# Fitting an antibody to a helix-turn-helix protein

The surface this antibody covers is a short, mostly basic stretch of loop and helix, rich in arginine, lysine and histidine, with a lone aspartate among them. A helix near the end of the chain borders the patch. The target is a helix-turn-helix domain protein from Rhodobacterales, and the binder is an Fv, a pair of heavy and light variable domains.

Target: MKSFQNVQNGRSPNSPEMMDRNMRPSEAASYTGLSESTLAKLRMRHKRDHGPRYIKISGCVIYRRSDLDDWMDQHVVGGAGK

Starting design: VH: QVQLVQSGAEVKKPGSSVKVSCKASGGTEKIYSDSWVRQAPGQGLEWMGSIGSNRGEKNYAQKFQGRVTITADESTSTAYMELSSLRSEDTAVYYCARWNLLAFDHWGQGTLVTVSS VL: DIQMTQSPSSVSASVGDRVTITCRASQGVDNDLNWYQQKPGKAPKLLIYAASSLESGVPSRFSGSGSGTDFTLTISSLQPEDFATYYCQQDYDMFTFGQGTKVEIK

The two are predicted to dock like this:
Amino acid sequence: MKSFQNVQNGRSPNSPEMMDRNMRPSEAASYTGLSESTLAKLRMRHKRDHGPRYIKISGCVIYRRSDLDDWMDQHVVGGAGK
Amino acid sequence: QVQLVQSGAEVKKPGSSVKVSCKASGGTEKIYSDSWVRQAPGQGLEWMGSIGSNRGEKNYAQKFQGRVTITADESTSTAYMELSSLRSEDTAVYYCARWNLLAFDHWGQGTLVTVSS
Amino acid sequence: DIQMTQSPSSVSASVGDRVTITCRASQGVDNDLNWYQQKPGKAPKLLIYAASSLESGVPSRFSGSGSGTDFTLTISSLQPEDFATYYCQQDYDMFTFGQGTKVEIK
Repeated sequence: MKSFQNVQNGRSPNSPEMMDRNMRPSEAASYTGLSESTLAKLRMRHKRDHGPRYIKISGCVIYRRSDLDDWMDQHVVGGAGK
Repeated sequence: QVQLVQSGAEVKKPGSSVKVSCKASGGTEKIYSDSWVRQAPGQGLEWMGSIGSNRGEKNYAQKFQGRVTITADESTSTAYMELSSLRSEDTAVYYCARWNLLAFDHWGQGTLVTVSS
Repeated sequence: DIQMTQSPSSVSASVGDRVTITCRASQGVDNDLNWYQQKPGKAPKLLIYAASSLESGVPSRFSGSGSGTDFTLTISSLQPEDFATYYCQQDYDMFTFGQGTKVEIK
């Protein structure tokens, strides 16, 4: 079993939230392969329904890796089982 | 290719409401938003609002905020626009238009709404 | 709101003519600018997206250029089916259409 953080905060060690990562827009751009400009346009109100979810705290934009992954999965094209 | 088919023409009195439908058929696209755009007689095109296909996020032009409600029913592939407190200047053809994230590449045939006393 | 101003309001032209329509945005919109054609009694039809990209199935006599605030739609050799009204539309912040340019037979 892999219990990286099973004693911290009383949470399950394999909870998806415990394995997540916060990314600044520059990191998110590198991670997704998109530009920061593209990600910024996807945050605009008329486009963000189809952009990745993000957190805005005190004017700072933060992406969670899990939200970027979920969003990218929605855009898979040409897969078998589709 | 997706086809957008709208409900039929309507004649309404001032102060009432109208609800126009837009049914999508064909097409397999999952990434889009549906907008409503109107055109008064002899006038240009005026965007009213939109609803996204992913999370149902709604956006309205400031001019229509408070009077327009845009909804969608995924089970019937139908979008709706309801405009309340109608006035004679709301007489127009109302189009649904599908936004593919680059442009409005598909349009319904239009629905004439006439508001007269 | 971003205002889009088209020029001219109408143009009278002959088959074979080169027709140029301009569109000016009240603020920069990058290349987030589209062109539509509308014939009487019909819905608009997409011609150009992203300022200069030709929509599939649209004849190559149509072309778009510009960025920022100043944009142009050109019809290199006007055909009988091109008599219509043309609209620009920005998608940089929400959506705004120009007031339209009517192209009619001289």

Every structure and binding effect here is a model's informed guess, and nothing has been measured. Numbering runs sequentially along each chain, not by an antibody scheme. Binder residues are labelled heavy or light, and unlabelled residues in the contacts belong to the target.

At the outset, heavy CDR-H2 wraps around the target's D49, CDR-H1 meets H50, and the light chain covers K41 and M44 through H46. Each candidate modifies the running best, initially the starting design.

## 1. Heavy R55→Q / G56→Y / L101→D

Computed binding drops sharply, and the model cannot place the antibody reliably. In the starting design, heavy R55 hydrogen-bonds to the backbone of R48, D49 and G51, heavy G56 bonds to D49 through its own backbone, and heavy L101 rests against H50. With all three replaced, no single change can be blamed.

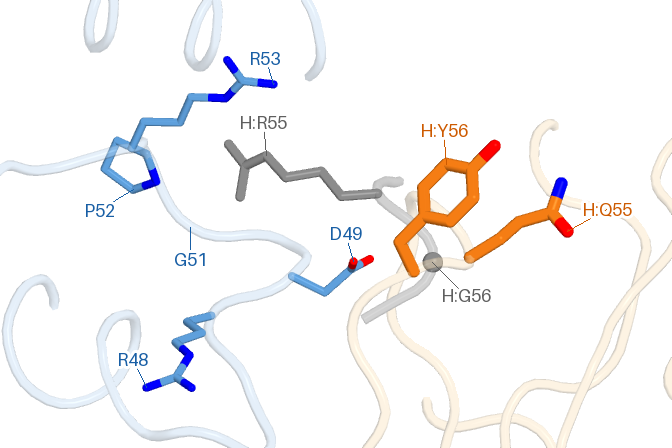
Heavy R55→Q / G56→Y overlaid on the earlier pose near R48, D49 and G51, with old side chains gray, new ones orange and target residues blue. Each close-up shows one of several predicted models, with close polar atoms joined by dashes; only those that persist from model to model count as bonds in the text.

## 2. Heavy R55→P, light Y92→G

Again computed binding falls steeply, with no dependable pose. Proline has neither arginine's reach nor a backbone NH, so it plausibly disrupts the bonding around D49. Light Y92, in CDR-L3, only grazes M44 and H46, though glycine could loosen its loop.

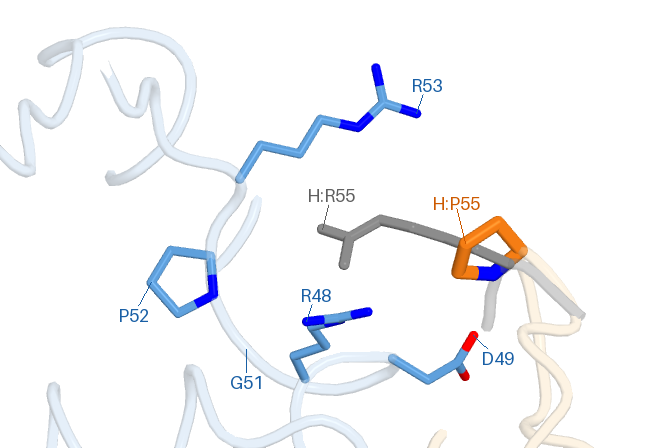
Heavy R55→P overlaid on the earlier pose beside R48, D49 and G51.

## 3. Heavy N54→R / R55→F, light D93→E

Computed binding holds about level, and the running best stays. Heavy F55 lies against D49 and R53 but gives up arginine's bonds to the target backbone. Heavy R54 picks up the G51 backbone, perhaps compensating, while losing asparagine's bond to Q74. Light E93 drops the salt bridge to R45, and heavy S33 gains a bond to H50.

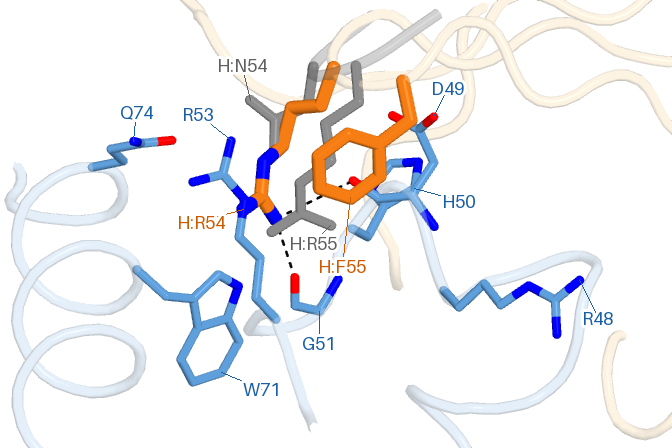
Heavy N54→R / R55→F among D49, G51, R53 and Q74.

## 4. Heavy Y32→I / G52→Y

This pair sends computed binding far down and leaves the pose uncertain. Heavy Y32 bonds to H50 through its backbone, while heavy G52 sits at the edge of D49 and H50. A tyrosine ring may simply not fit where glycine does.

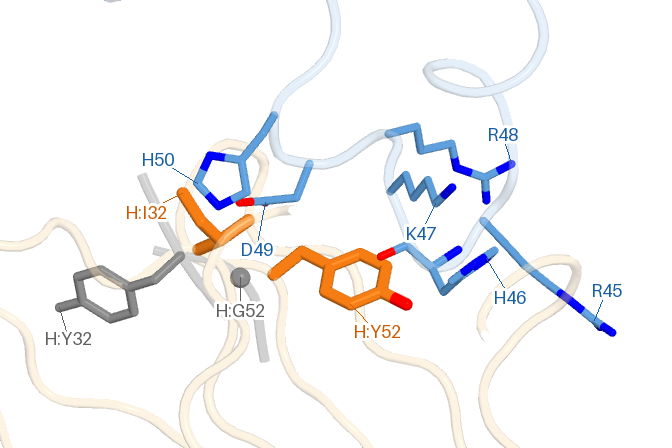
Heavy Y32→I / G52→Y overlaid on the earlier pose near D49 and H50.

## 5. Heavy R55→Y / L101→K, light D91→L

Computed binding goes down. Heavy Y55 keeps its backbone bond to D49 but loses arginine's side-chain bonds. Heavy K101 leaves H50, and its positive charge may be unwelcome on this basic surface. Light L91 retains the backbone bond to H46 but removes a negative charge.

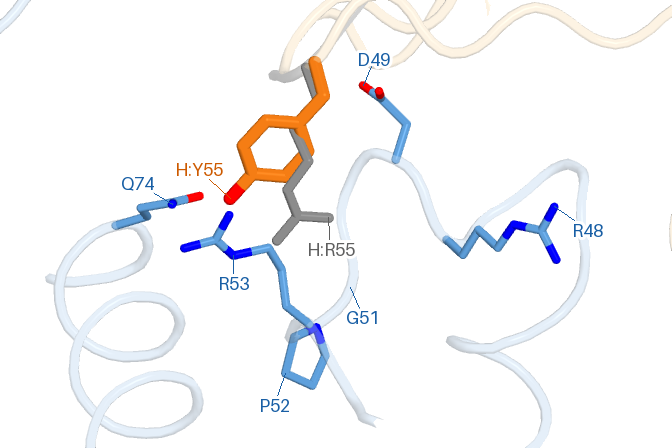
Heavy R55→Y beside D49, G51 and R53.

## 6. Heavy Y32→S, light D91→Y

The result is a decline in computed binding. Light Y91 adds contact with K47, which also gains a salt bridge from light D32. However, heavy S32 loses the bond to H50, and neighbouring heavy I31 slips off H50 and H75. The tyrosine at heavy 32 may help hold CDR-H1 in shape.

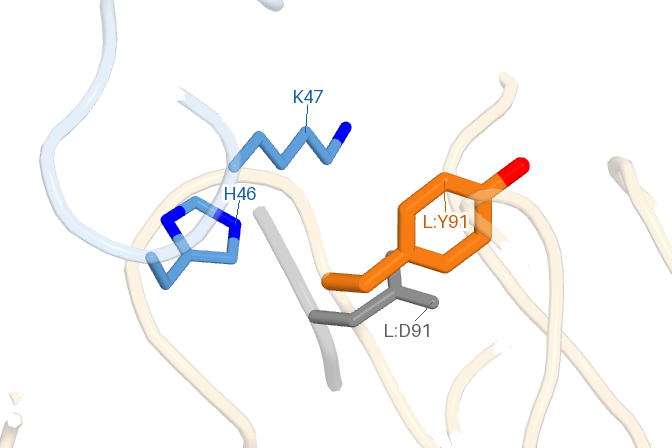
Light D91→Y next to H46 and K47.

## 7. Heavy R55→Y / W99→Y

Computed binding goes up, and this becomes the running best. In CDR-H3, heavy W99 has no lasting target contact, whereas the smaller tyrosine settles against H46 and K47. Heavy Y55 stays on D49 without arginine's extra bonds. The new contacts point to heavy Y99 as the likelier source of the gain, though it is not tested alone.

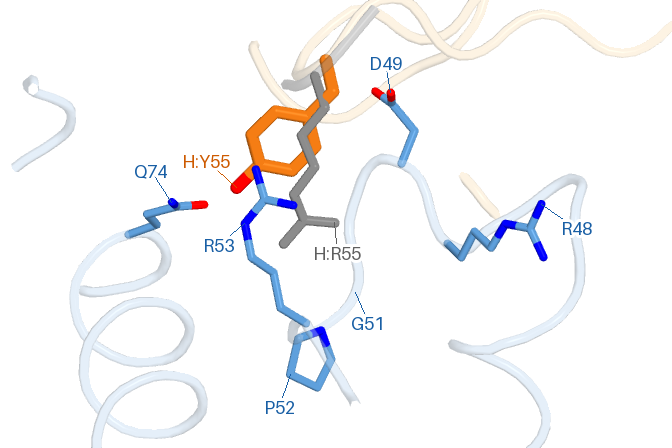
Heavy R55→Y alongside R48, D49 and G51.

## 8. Heavy Y32→R / Y99→L / L101→W

These changes lower computed binding. Heavy L99 gives up tyrosine's fit against H46 and K47, and heavy R32 loses the backbone bond to H50. Heavy W101 reaches L42 and H50, and light D91 gains a salt bridge to K47, but these apparently do not make up the loss.

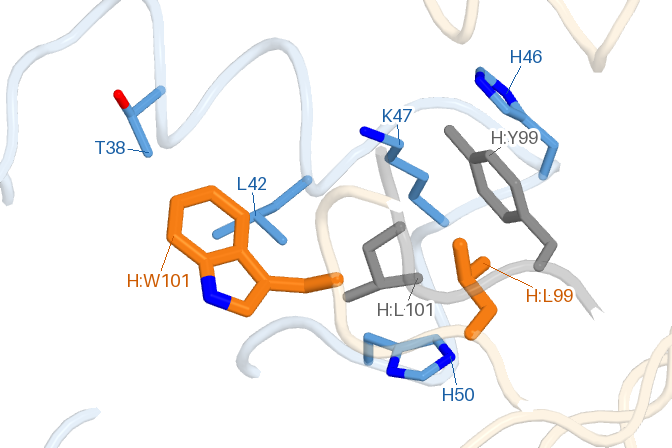
Heavy Y99→L / L101→W near L42, H46, K47 and H50.

## 9. Heavy G52→M, light D30→T / F95→R

Computed binding plunges, and no trustworthy pose emerges. Each change is a suspect. Methionine adds bulk beside D49, threonine removes light D30's salt bridge to K41, and arginine puts a positive charge where light F95's ring meets H46.

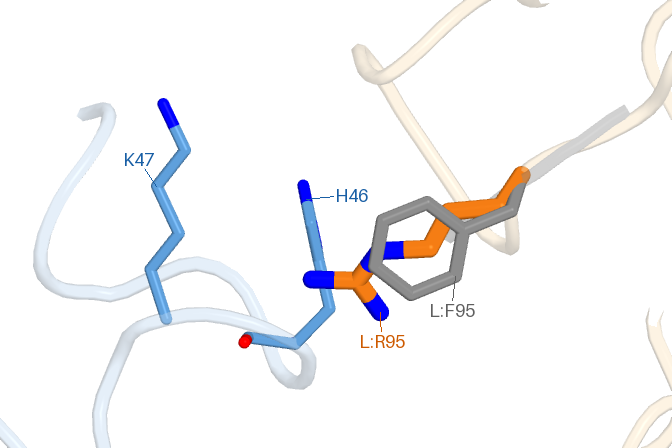
Light F95→R overlaid on the earlier pose by H46 and K47.

## 10. Heavy N54→T / N59→D

Here computed binding goes down a long way. Heavy D59 forms a salt bridge with R45, but asparagine's bond to the R45 backbone disappears, as does light D93's bridge, so the arginine merely switches partners. Heavy T54 bonds to H50, but heavy S53 stops doing so, and asparagine's bond to the D49 backbone is lost. Those bonds to the target backbone may matter more than their replacements.

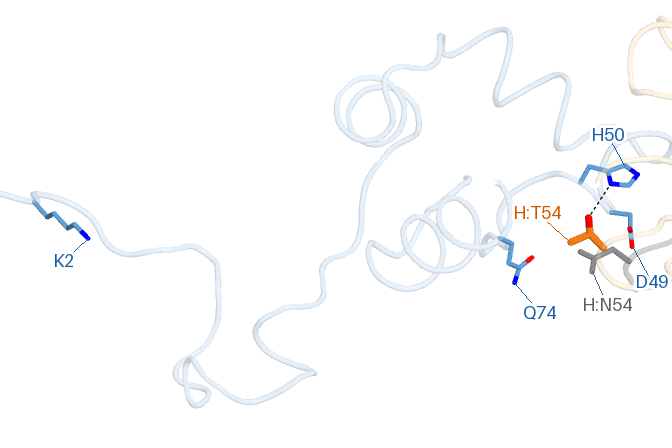
Heavy N54→T beside D49, H50 and Q74.

## 11. Heavy N59→R / L101→I

A large drop in computed binding follows, with the pose unresolved. Arginine at heavy 59 would face R45 and probably repel it. Isoleucine branches close to the backbone, which could disturb the bond that heavy L101 now makes to K47.

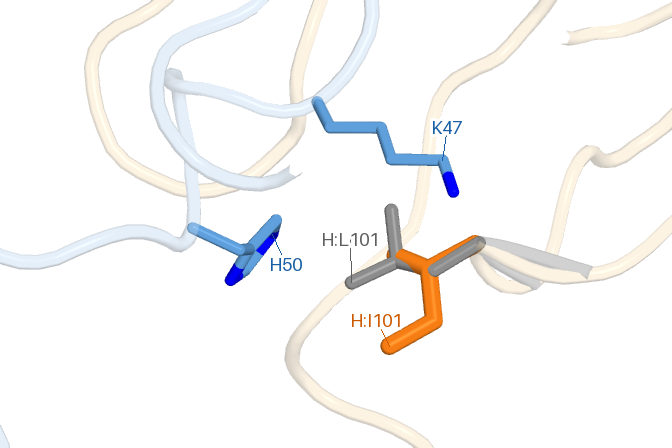
Heavy L101→I overlaid on the earlier pose near K47 and H50.

## 12. Heavy T28→R / I31→V, light M94→Q

Computed binding rises, and all three changes join the running best. Light Q94 keeps methionine's contact with R45 and its backbone bond to H46, and adds a hydrogen bond to R45, as suits an amide beside arginine. Heavy V31 meets H50 as isoleucine does, and heavy R28 has no stable contact here. Glutamine offers the most visible explanation, but the credit is shared.

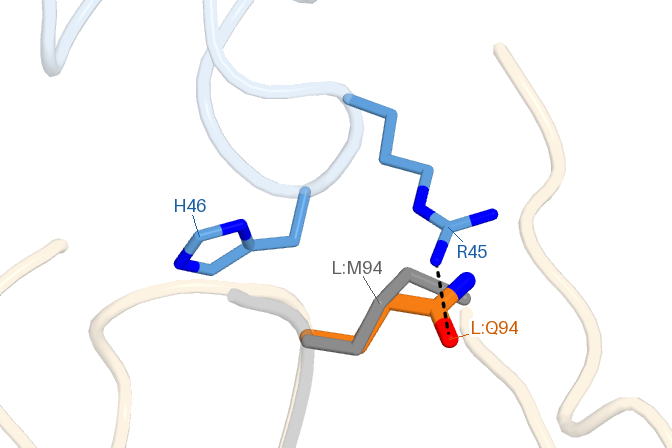
Light M94→Q against R45 and H46.

## 13. Heavy E57→D, light F95→Y

With this pair, computed binding goes down. Heavy E57 forms a salt bridge with R48 despite lying near the negative D49. The shorter aspartate loses the bridge and keeps the repulsion. Light Y95 still touches H46, although heavy Y99 no longer does.

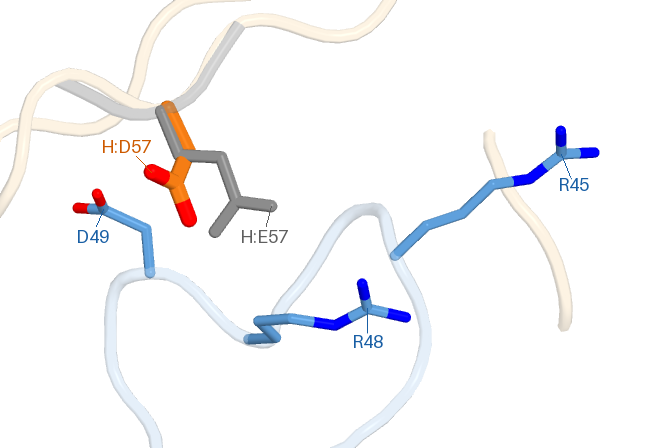
Heavy E57→D near R45, R48 and D49.

## 14. Heavy G52→N, light N31→S / Y92→D

Computed binding falls heavily, and the model settles on no clear pose. Light N31 only skims K41, and light Y92 skims M44 and H46, so direct contacts explain little. This is another large loss involving heavy G52, suggesting that the position needs glycine's small size or flexibility.

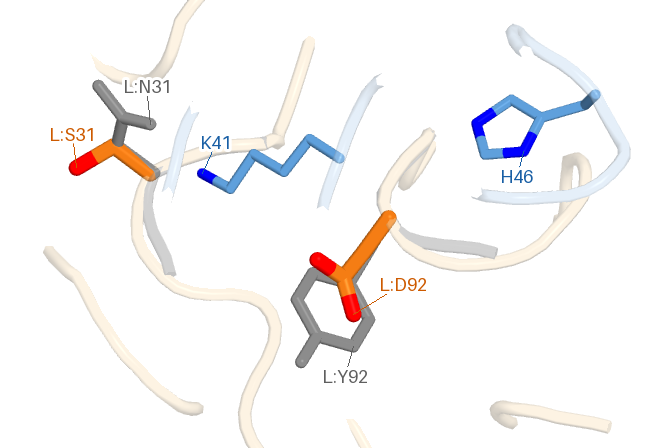
Light N31→S / Y92→D overlaid on the earlier pose near K41 and H46.

## 15. Heavy Y55→R / L101→A

Up goes computed binding, giving a new running best. The restored heavy R55 again bonds to the backbone of R48, D49 and G51, and also lies against R53. Heavy L101 has only marginal contact by this stage, whereas alanine bonds to K47 through its backbone and touches H50, perhaps because it lets the loop sit closer. Heavy S33 takes over bonding to H50 from heavy Y32 and S53.

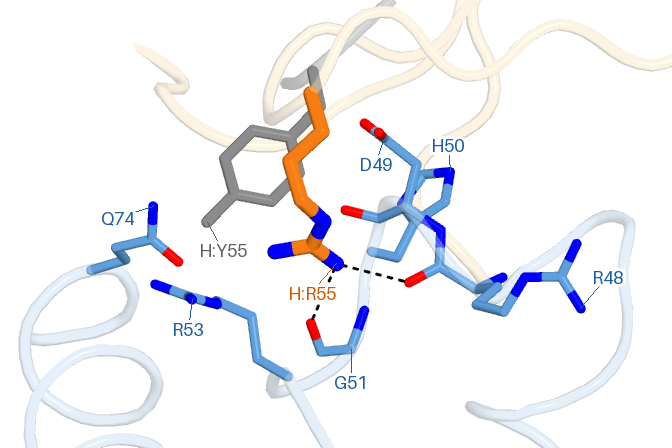
Heavy Y55→R with R48, D49, G51 and R53.

## 16. Heavy Y32→W / E57→D

Computed binding suffers a large fall. Heavy D57 once more loses the R48 salt bridge, and this time its backbone bond to D49 too. Heavy W32 is as peripheral as the tyrosine it replaces. Bonds from heavy N59 to R45 and heavy A101 to K47 also vanish, suggesting a wider shift.

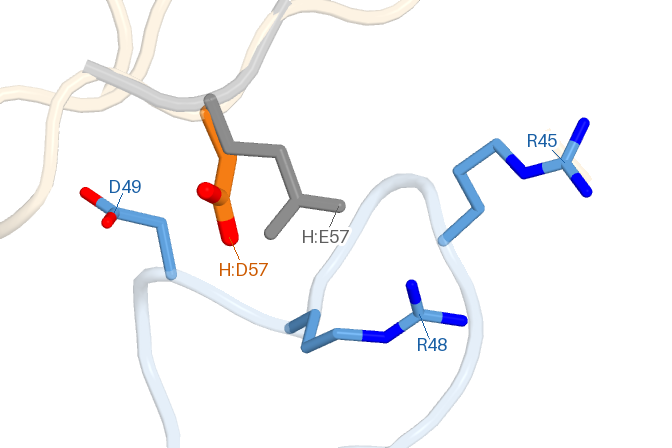
Heavy E57→D alongside R45, R48 and D49.

## 17. Heavy R28→T, light Y92→D

The two changes cut computed binding severely. Heavy R28 now touches K82, a contact threonine loses. Light D92 only brushes K41, M44 and H46, so its charge finds no salt bridge. Heavy E57 and A101 lose their backbone bonds, although the contacts do not fully explain so large a fall.

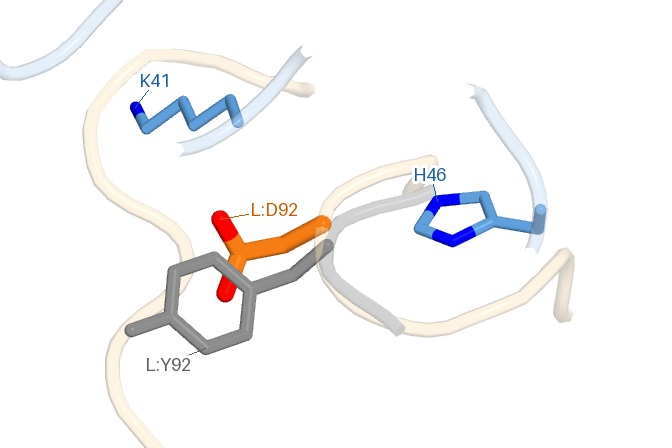
Light Y92→D near K41 and H46.

## 18. Heavy V31→N, light D91→K

Computed binding goes down steeply, with no reliable placement. Heavy V31 nestles against H50, Q74 and H75, where polar asparagine may fit less well. Lysine at light 91 would turn a salt bridge with K47 into a repulsion.

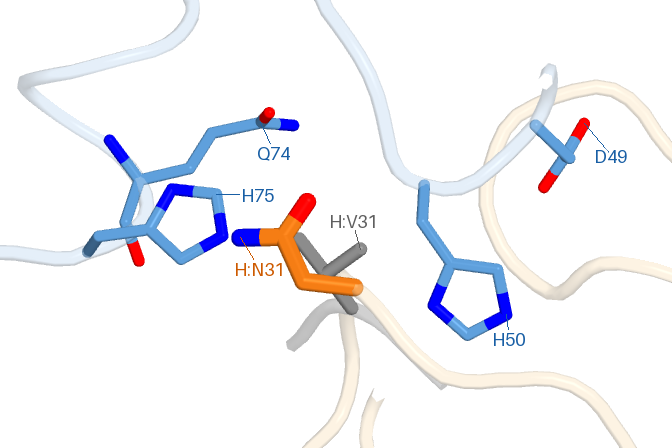
Heavy V31→N overlaid on the earlier pose near H50, Q74 and H75.

## What the target wants

The best design is candidate 15, which differs from the start by heavy T28→R / I31→V / W99→Y / L101→A and light M94→Q. Its computed binding is far higher than the starting design's, and its predicted interface is moderately confident.

Final design: VH: QVQLVQSGAEVKKPGSSVKVSCKASGGREKVYSDSWVRQAPGQGLEWMGSIGSNRGEKNYAQKFQGRVTITADESTSTAYMELSSLRSEDTAVYYCARYNALAFDHWGQGTLVTVSS VL: DIQMTQSPSSVSASVGDRVTITCRASQGVDNDLNWYQQKPGKAPKLLIYAASSLESGVPSRFSGSGSGTDFTLTISSLQPEDFATYYCQQDYDQFTFGQGTKVEIK

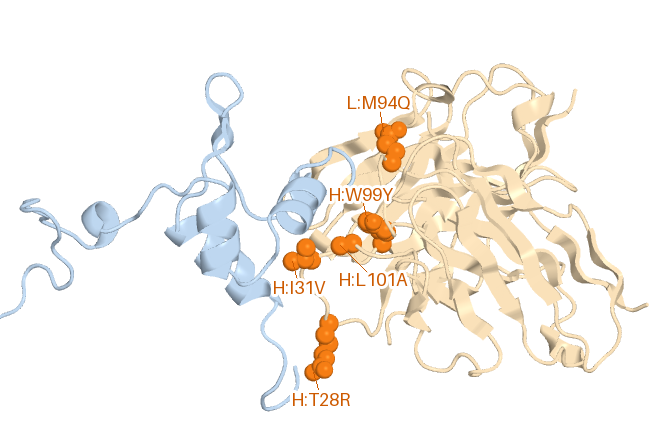
The whole final complex, with the target pale blue, the binder pale orange and the side chains that differ from the start as orange spheres.

No change is tested alone, so these preferences are inferences. The predictions favor a CDR-H2 that cradles D49 with backbone hydrogen bonds from heavy 53 to 57, with glycine kept at heavy 52. Asparagines at heavy 54 and 59 and arginine at heavy 55 reach the target's backbone, though aromatics at heavy 55 can be tolerated. Around H50 and K47, the favored set is heavy V31, S33, Y99 and a small A101.

The basic residues are best met by well-placed acids: light D30 and D32 for K41, light D93 for R45, light D91 for K47, and the longer glutamate at heavy 57 for R48. Light Q94 and F95 cover R45 and H46.

The predictions argue against enlarging heavy G52, shortening heavy E57, replacing the tyrosines at heavy 32 and light 92, or aiming positive charges at R45, H46 and K47. Extra acids are not automatically helpful, since neither candidate with light D92 nor the one with heavy D59 is favored.